# A nanobody against an acyl-CoA thioesterase

The binder covers a surface made of the target's N-terminal strand, the end of one helix and a stretch of the C-terminal helix. The target is an acyl-CoA thioesterase from the Bacteroidota/Chlorobiota group, and the binder is a nanobody, numbered sequentially along its chain.

Target sequence: MLKHVSKVRVRYADTDQMKVVYHGRYFEYFEQARGDMLRGLGLPYAEIERQGVLIVVIEAFAKYKKSLTYDDLLEIETTVREAPVAKIRIEYRVFREGDPDPFVEGYTVHSFLNAATGRPTRAPAQLIQLIEEALNVPGQRRA

Starting design: DVQLVESGGGLVQPGGSLRLSCAASESISSNNAMAWYRQGPGEQRELVAVILADGNPLYADSVKGRFTISRDNAKNMVYLLMSNLRPEDTAVYYCNRLSGKPWGQGTQVTVSS

Here is the predicted structure of the unmutated complex.
Amino acid sequence: MLKHVSKVRVRYADTDQMKVVYHGRYFEYFEQARGDMLRGLGLPYAEIERQGVLIVVIEAFAKYKKSLTYDDLLEIETTVREAPVAKIRIEYRVFREGDPDPFVEGYTVHSFLNAATGRPTRAPAQLIQLIEEALNVPGQRRA
Amino acid sequence: DVQLVESGGGLVQPGGSLRLSCAASESISSNNAMAWYRQGPGEQRELVAVILADGNPLYADSVKGRFTISRDNAKNMVYLLMSNLRPEDTAVYYCNRLSGKPWGQGTQVTVSS
């Protein structure tokens, strides 16, 4: 599987009246993490868009296990288990630095659109190739 | 034009260490995931380690805990620190961007048993 870790510092503005991260902010953290992963592969969102493909979220899910608060340093683990064809499923685990247990878990599912027509299309060939090779690191197993 | 230069190989005793270096052109390494591969005698080339543009690494199980991949983006350099070397690690080692072509000449690592 392909894994990536992003680091995010919880800002004061991310918290709610309960003094914890507002539950909706986690989808923004997921977006940052998958963007960092694509950039790490050498294929950032901007490059995919320049190639004429849009990536749109069609499903999003988060399970809130423990609360995070202002100034926590988060480690957001992004996991891709399969190379995309028409869709890509991305999984997320949110940790507080130094804590081995996840605080939030979730996933997003994305489809690919042709930017000129707005119609469904396949994942970019370069994205498929990069993910497929990363998934084939010897001894790595899909979970 | 030579765009990939691997170096740092040599003959080493079992249990020893080596540090491989990869000088890659900016067009190959900049903003790309980089990787080390190896090819043993009579074997196919296999992926050993990957380092993403931001420094996130991936390792083959056979080298996890013994090898460390790193990069210096300012110098377009990729490194492989190999520790606790075994005869099975004997191979020609190559670097490239993930899914990249063409290949450099590689650097020979020989672990004498």

All structures and outcomes here come from computation, and none from measurement. Each mutant is compared with the baseline, the best design so far.

## Asparagine 31 to lysine and proline 57 to lysine

The binder's Asn31, in CDR1, grazes target Arg39 and Gly42, while Pro57, in CDR2, has no steady contact. My guess from the modelling is that the pair strengthens binding, and it becomes the baseline. The lysines' contacts are just as sparse, leaving the gain unexplained.

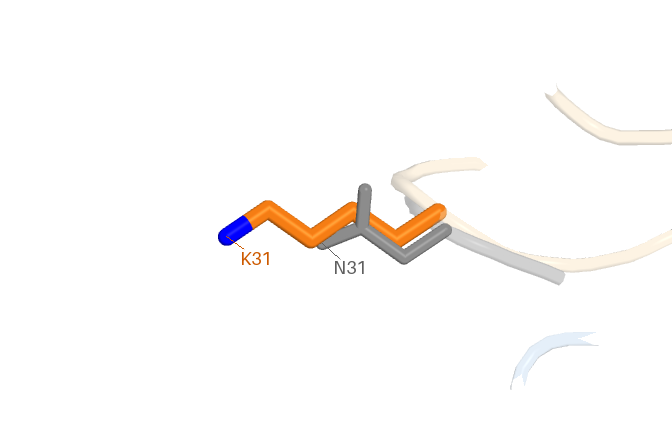
Asparagine 31 to lysine, with the old side chain gray and the new one orange; target residues, blue in other close-ups, are too distant to draw. Only one of the repeated predictions is pictured each time, with dashes for its possible hydrogen bonds; the text counts only contacts that most of the models share.

## Alanine 53 to valine

Ala53, in CDR2, rests on target Gly40, and their backbones share a hydrogen bond. The valine change is predicted to hurt binding. Both contacts survive, so the cause is unclear, though a branched side chain may fit awkwardly so near the target's backbone.

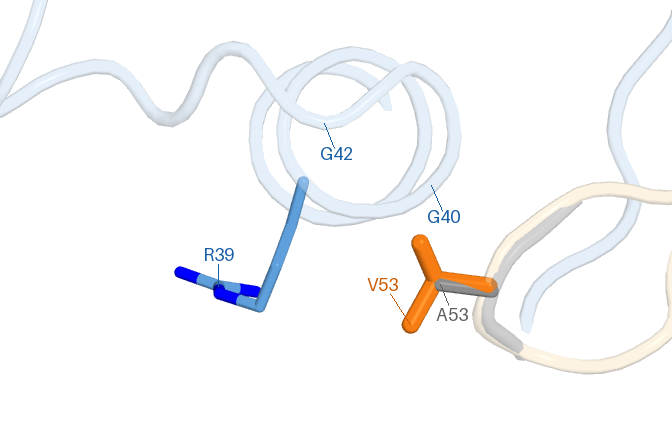
Alanine 53 to valine, beside target Arg39, Gly40 and Gly42.

## Leucine 52 to valine and leucine 58 to isoleucine

In CDR2, Leu52 lies against target Gly40, and Leu58 brushes Leu2, Lys3 and Ala134. If both mutations are made, the binder is expected to bind far worse. No reliable pose emerges. Valine may be too short, but either mutation could be responsible.

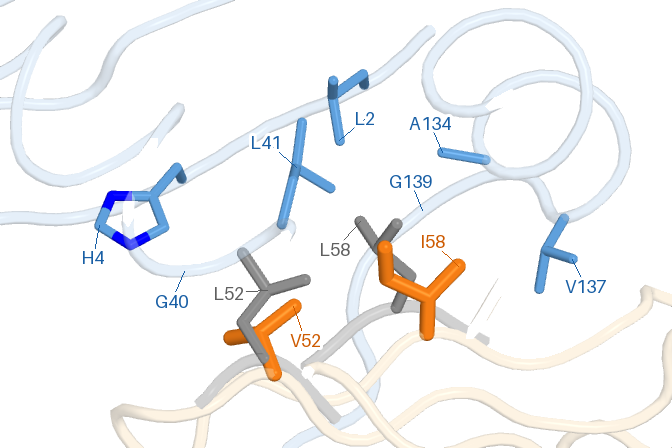
Leucine 52 to valine and leucine 58 to isoleucine, with target Leu2, His4, Gly40, Leu41, Ala134 and Val137.

## Serine 99 to alanine

Ser99, in CDR3, hydrogen-bonds to target Glu133 through both side chain and backbone. My prediction is that alanine strengthens binding, and it joins the baseline. Ala99 gives up those bonds and packs against Gln129 and Glu133, while the binder's Leu98 gains contact with Ala134. Snug packing may be worth more here than hydrogen bonds that compete with water.

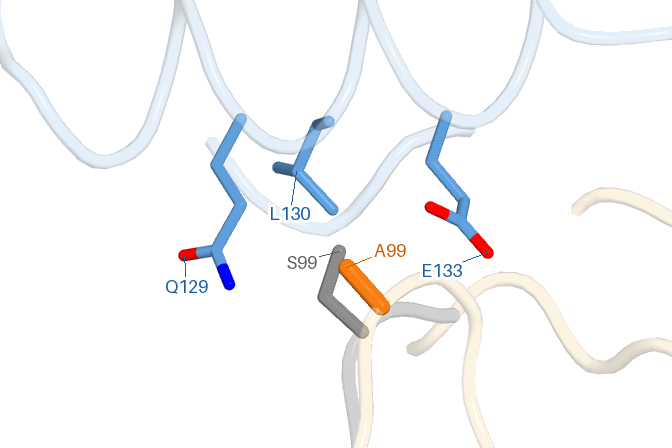
Serine 99 to alanine, near target Gln129, Leu130 and Glu133.

## Leucine 52 to methionine

In the baseline, Leu52 packs only against target Gly40. The methionine change helps predicted binding and is carried forward. Met52 reaches His4 and Leu41 as well as Gly40, probably because its long, flexible, nonpolar chain can settle between the target's strand and helix.

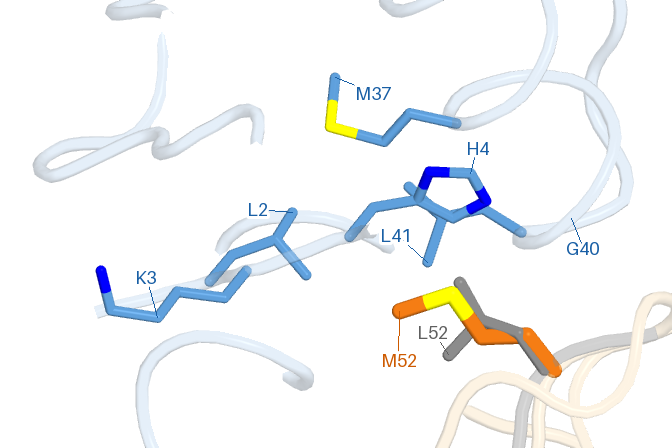
Leucine 52 to methionine, with target residues including His4, Gly40 and Leu41.

## Alanine 33 to lysine and asparagine 56 to histidine

Ala33, in CDR1, touches target Leu41. Asn56, in CDR2, packs against His4 and hydrogen-bonds to it and to the backbone of Val5. With both mutations, the binder is expected to bind far worse. The model cannot place it confidently. Lysine may crowd Leu41, or histidine may disrupt the hydrogen bonds.

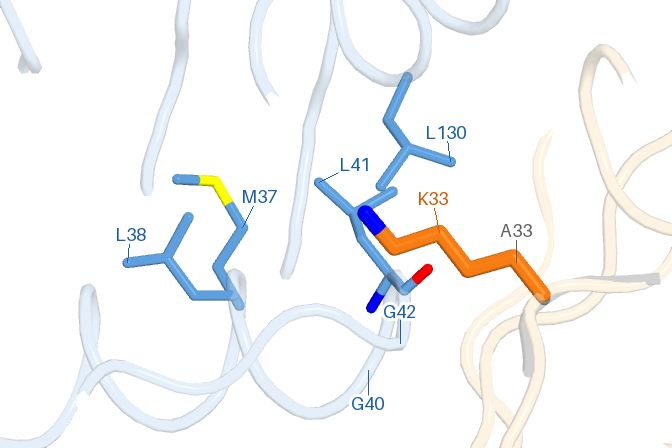
Alanine 33 to lysine, laid onto the baseline pose near target Gly40, Leu41 and Leu130.

## Alanine 33 to arginine

This time Ala33, the methyl group against target Leu41, changes alone. My guess from the modelling is that arginine greatly weakens binding. There is no dependable pose, which suggests that this nonpolar spot cannot accommodate a long, charged side chain.

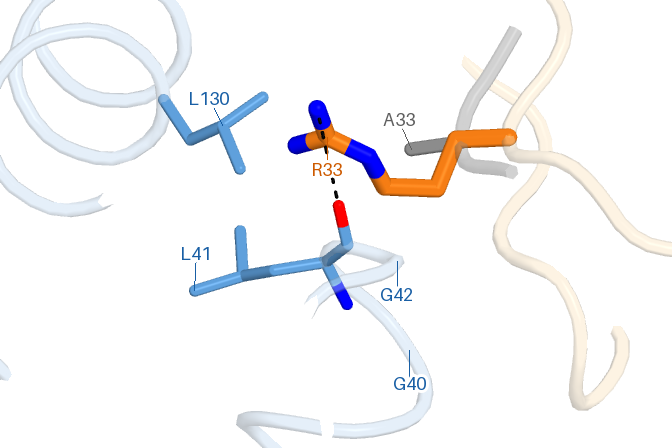
Alanine 33 to arginine, near target Gly40, Leu41, Gly42 and Leu130.

## Asparagine 56 to valine and leucine 58 to isoleucine

Asn56 hydrogen-bonds to target His4 and Val5, and Leu58 now leans on Lys3. The double change is predicted to hurt binding. Val56 still touches His4 but loses both hydrogen bonds, and Ile58 shifts to Val137. The binder's Glu46 and Asp61 gain contacts around target Pro138, apparently without compensating. The lost bonds are a plausible cause, though neither mutation is tested alone.

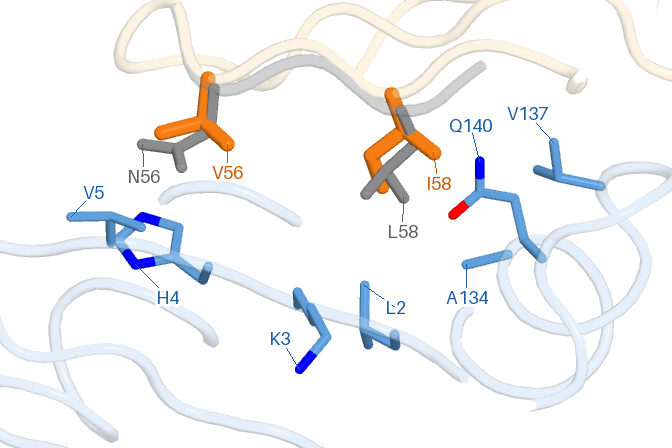
Asparagine 56 to valine and leucine 58 to isoleucine, with target Lys3, His4, Val5 and Val137.

## Alanine 33 to serine

Serine adds just a hydroxyl to Ala33, which sits against target Leu41. If this mutation is made, the binder is expected to bind far worse. Again no convincing pose appears. Since serine is small, bulk alone seems insufficient to explain this position, which probably also needs to be nonpolar.

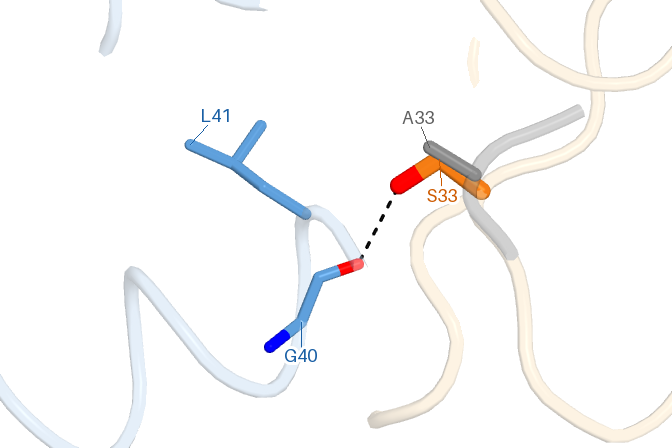
Alanine 33 to serine, beside target Gly40 and Leu41.

## Tyrosine 59 to histidine

Tyr59, in CDR2, makes no lasting contact with the target. My prediction is that histidine leaves binding about unchanged, and the baseline stays. His59 only skims target Val137, consistent with a position at the rim of the interface.

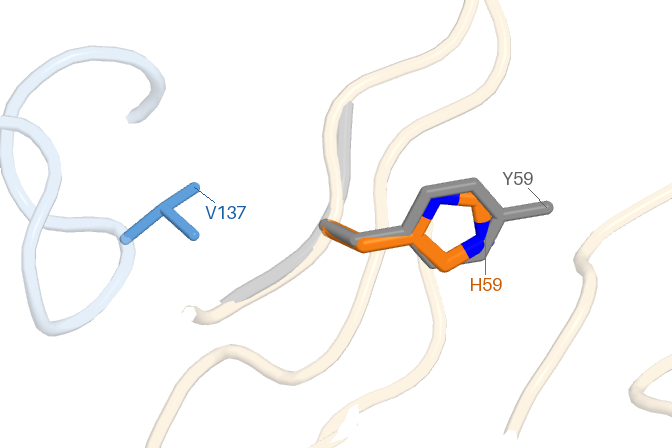
Tyrosine 59 to histidine, near target Val137.

## Aspartate 54 to glutamate and tyrosine 59 to phenylalanine

Asp54, in CDR2, hydrogen-bonds to target His4, while Tyr59 has no steady partner. The combined change hurts predicted binding. Glu54 keeps the bond and adds packing against His4, and Phe59 stays clear of the target. The contacts do not explain the loss, although glutamate's extra flexibility could carry a cost.

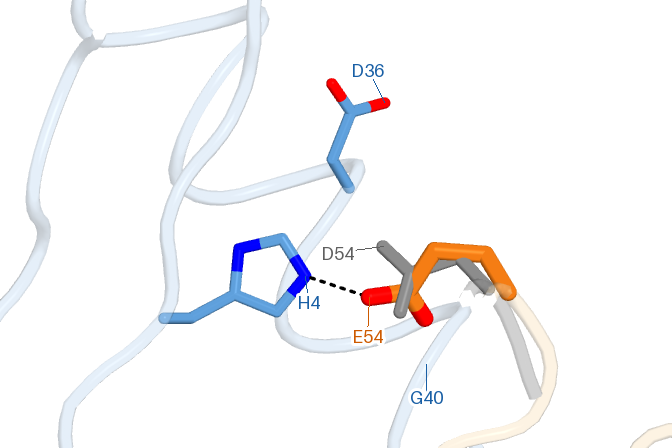
Aspartate 54 to glutamate, with target His4, Asp36 and Gly40.

## Leucine 98 to tryptophan

Leu98, in CDR3, nestles against target Leu130 and Glu133. With tryptophan, the binder is expected to bind far worse. Trp98 touches Leu41, Leu130 and Ala134 and hydrogen-bonds to Glu133. However, the binder's Met52 loses Leu41, and Ala53 loses both its packing and its backbone bond with Gly40. The large ring probably pries CDR2 away from the helix.

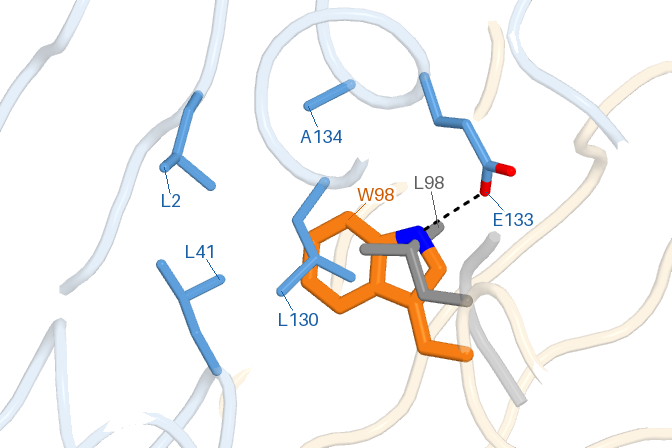
Leucine 98 to tryptophan, with target Leu41, Leu130, Glu133 and Ala134.

## Aspartate 54 to histidine and alanine 99 to leucine

Asp54 bonds to target His4, and Ala99 fits against Gln129 and Glu133. My guess from the modelling is that the pair greatly weakens binding. The binder's placement becomes uncertain. Histidine may spoil the bond to His4, or leucine may crowd the helix.

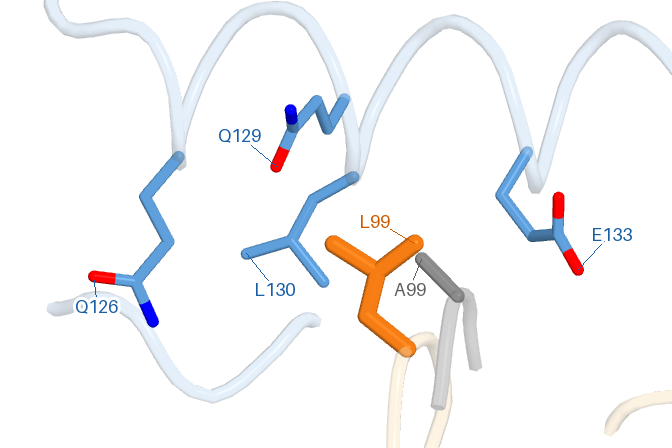
Alanine 99 to leucine, near target Gln126, Gln129, Leu130 and Glu133.

## Asparagine 32 to glycine and leucine 58 to phenylalanine

Asn32, in CDR1, lightly touches target Gly40 and Gly42, and Leu58 rests on Lys3. This change is predicted to hurt binding. Gly32 remains marginal, now also grazing Leu41, while Phe58 trades Lys3 for Leu2, Ala134 and Val137. That nonpolar packing does not explain a loss, but glycine might loosen CDR1.

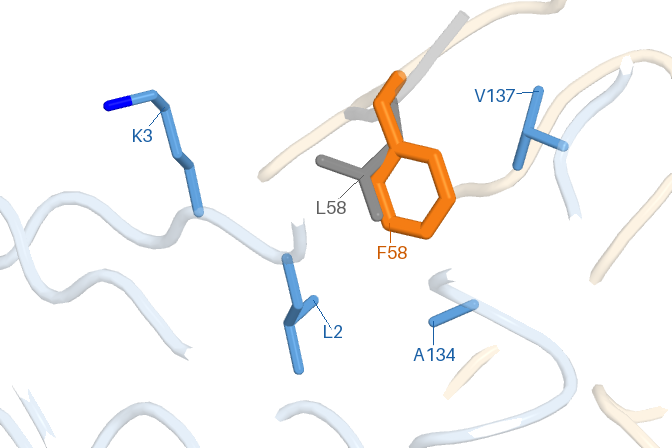
Leucine 58 to phenylalanine, with target Leu2, Lys3, Ala134 and Val137.

## Leucine 98 to lysine

Leu98 packs against target Leu130 and Glu133. If it becomes lysine, the binder is expected to bind far worse. No trustworthy pose results. Lysine could in principle pair with Glu133, but burying its charge beside Leu130 probably costs too much.

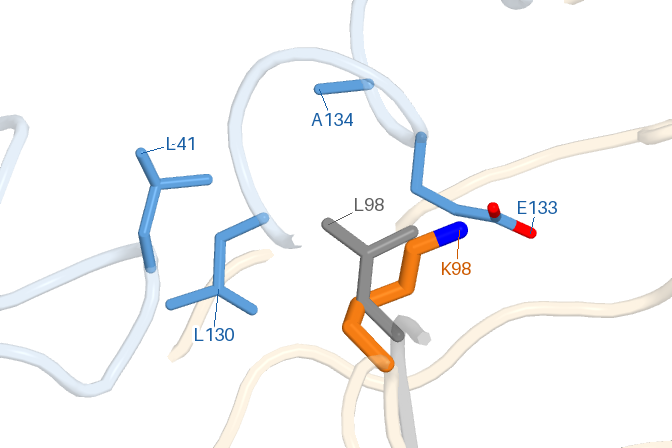
Leucine 98 to lysine, laid onto the baseline pose near target Leu41, Leu130, Glu133 and Ala134.

## The resulting design

The best design carries Lys31, Met52, Lys57 and Ala99. It is predicted to bind far better than the start, with a confidently modelled interface.

Final sequence: DVQLVESGGGLVQPGGSLRLSCAASESISSKNAMAWYRQGPGEQRELVAVIMADGNKLYADSVKGRFTISRDNAKNMVYLLMSNLRPEDTAVYYCNRLAGKPWGQGTQVTVSS

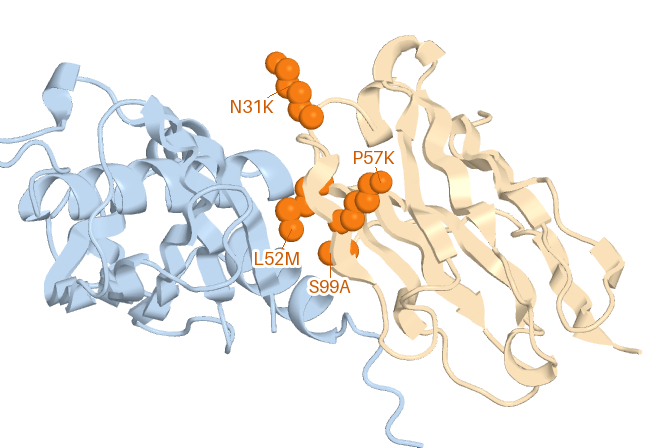
The final complex, with the target pale blue, the binder pale orange and the mutated side chains as orange spheres.

## What this target wants from a binder

The predictions favor closely fitted nonpolar side chains against the target's helices: Ala33 on Leu41, Ala53 on Gly40, Leu98 on Leu130 and Glu133, and Ala99 on Gln129 and Glu133. Flexible Met52 spans His4, Gly40 and Leu41.

They also favor keeping the binder's Asp54 and Asn56 as hydrogen-bond partners for the target's strand, with Leu58 against Lys3, although that evidence comes from paired mutations. Framework Tyr37 bonds to target Glu133 but is never varied. Lys31 and Lys57 are favored as a pair, and position 59 tolerates histidine.

The changes to avoid, by these predictions, are polarity or charge at 33, branching at 53, and a bulky ring or a charge at 98. Extra contacts at one position appear to be a poor trade when they disturb the fit at target Gly40 and Leu41.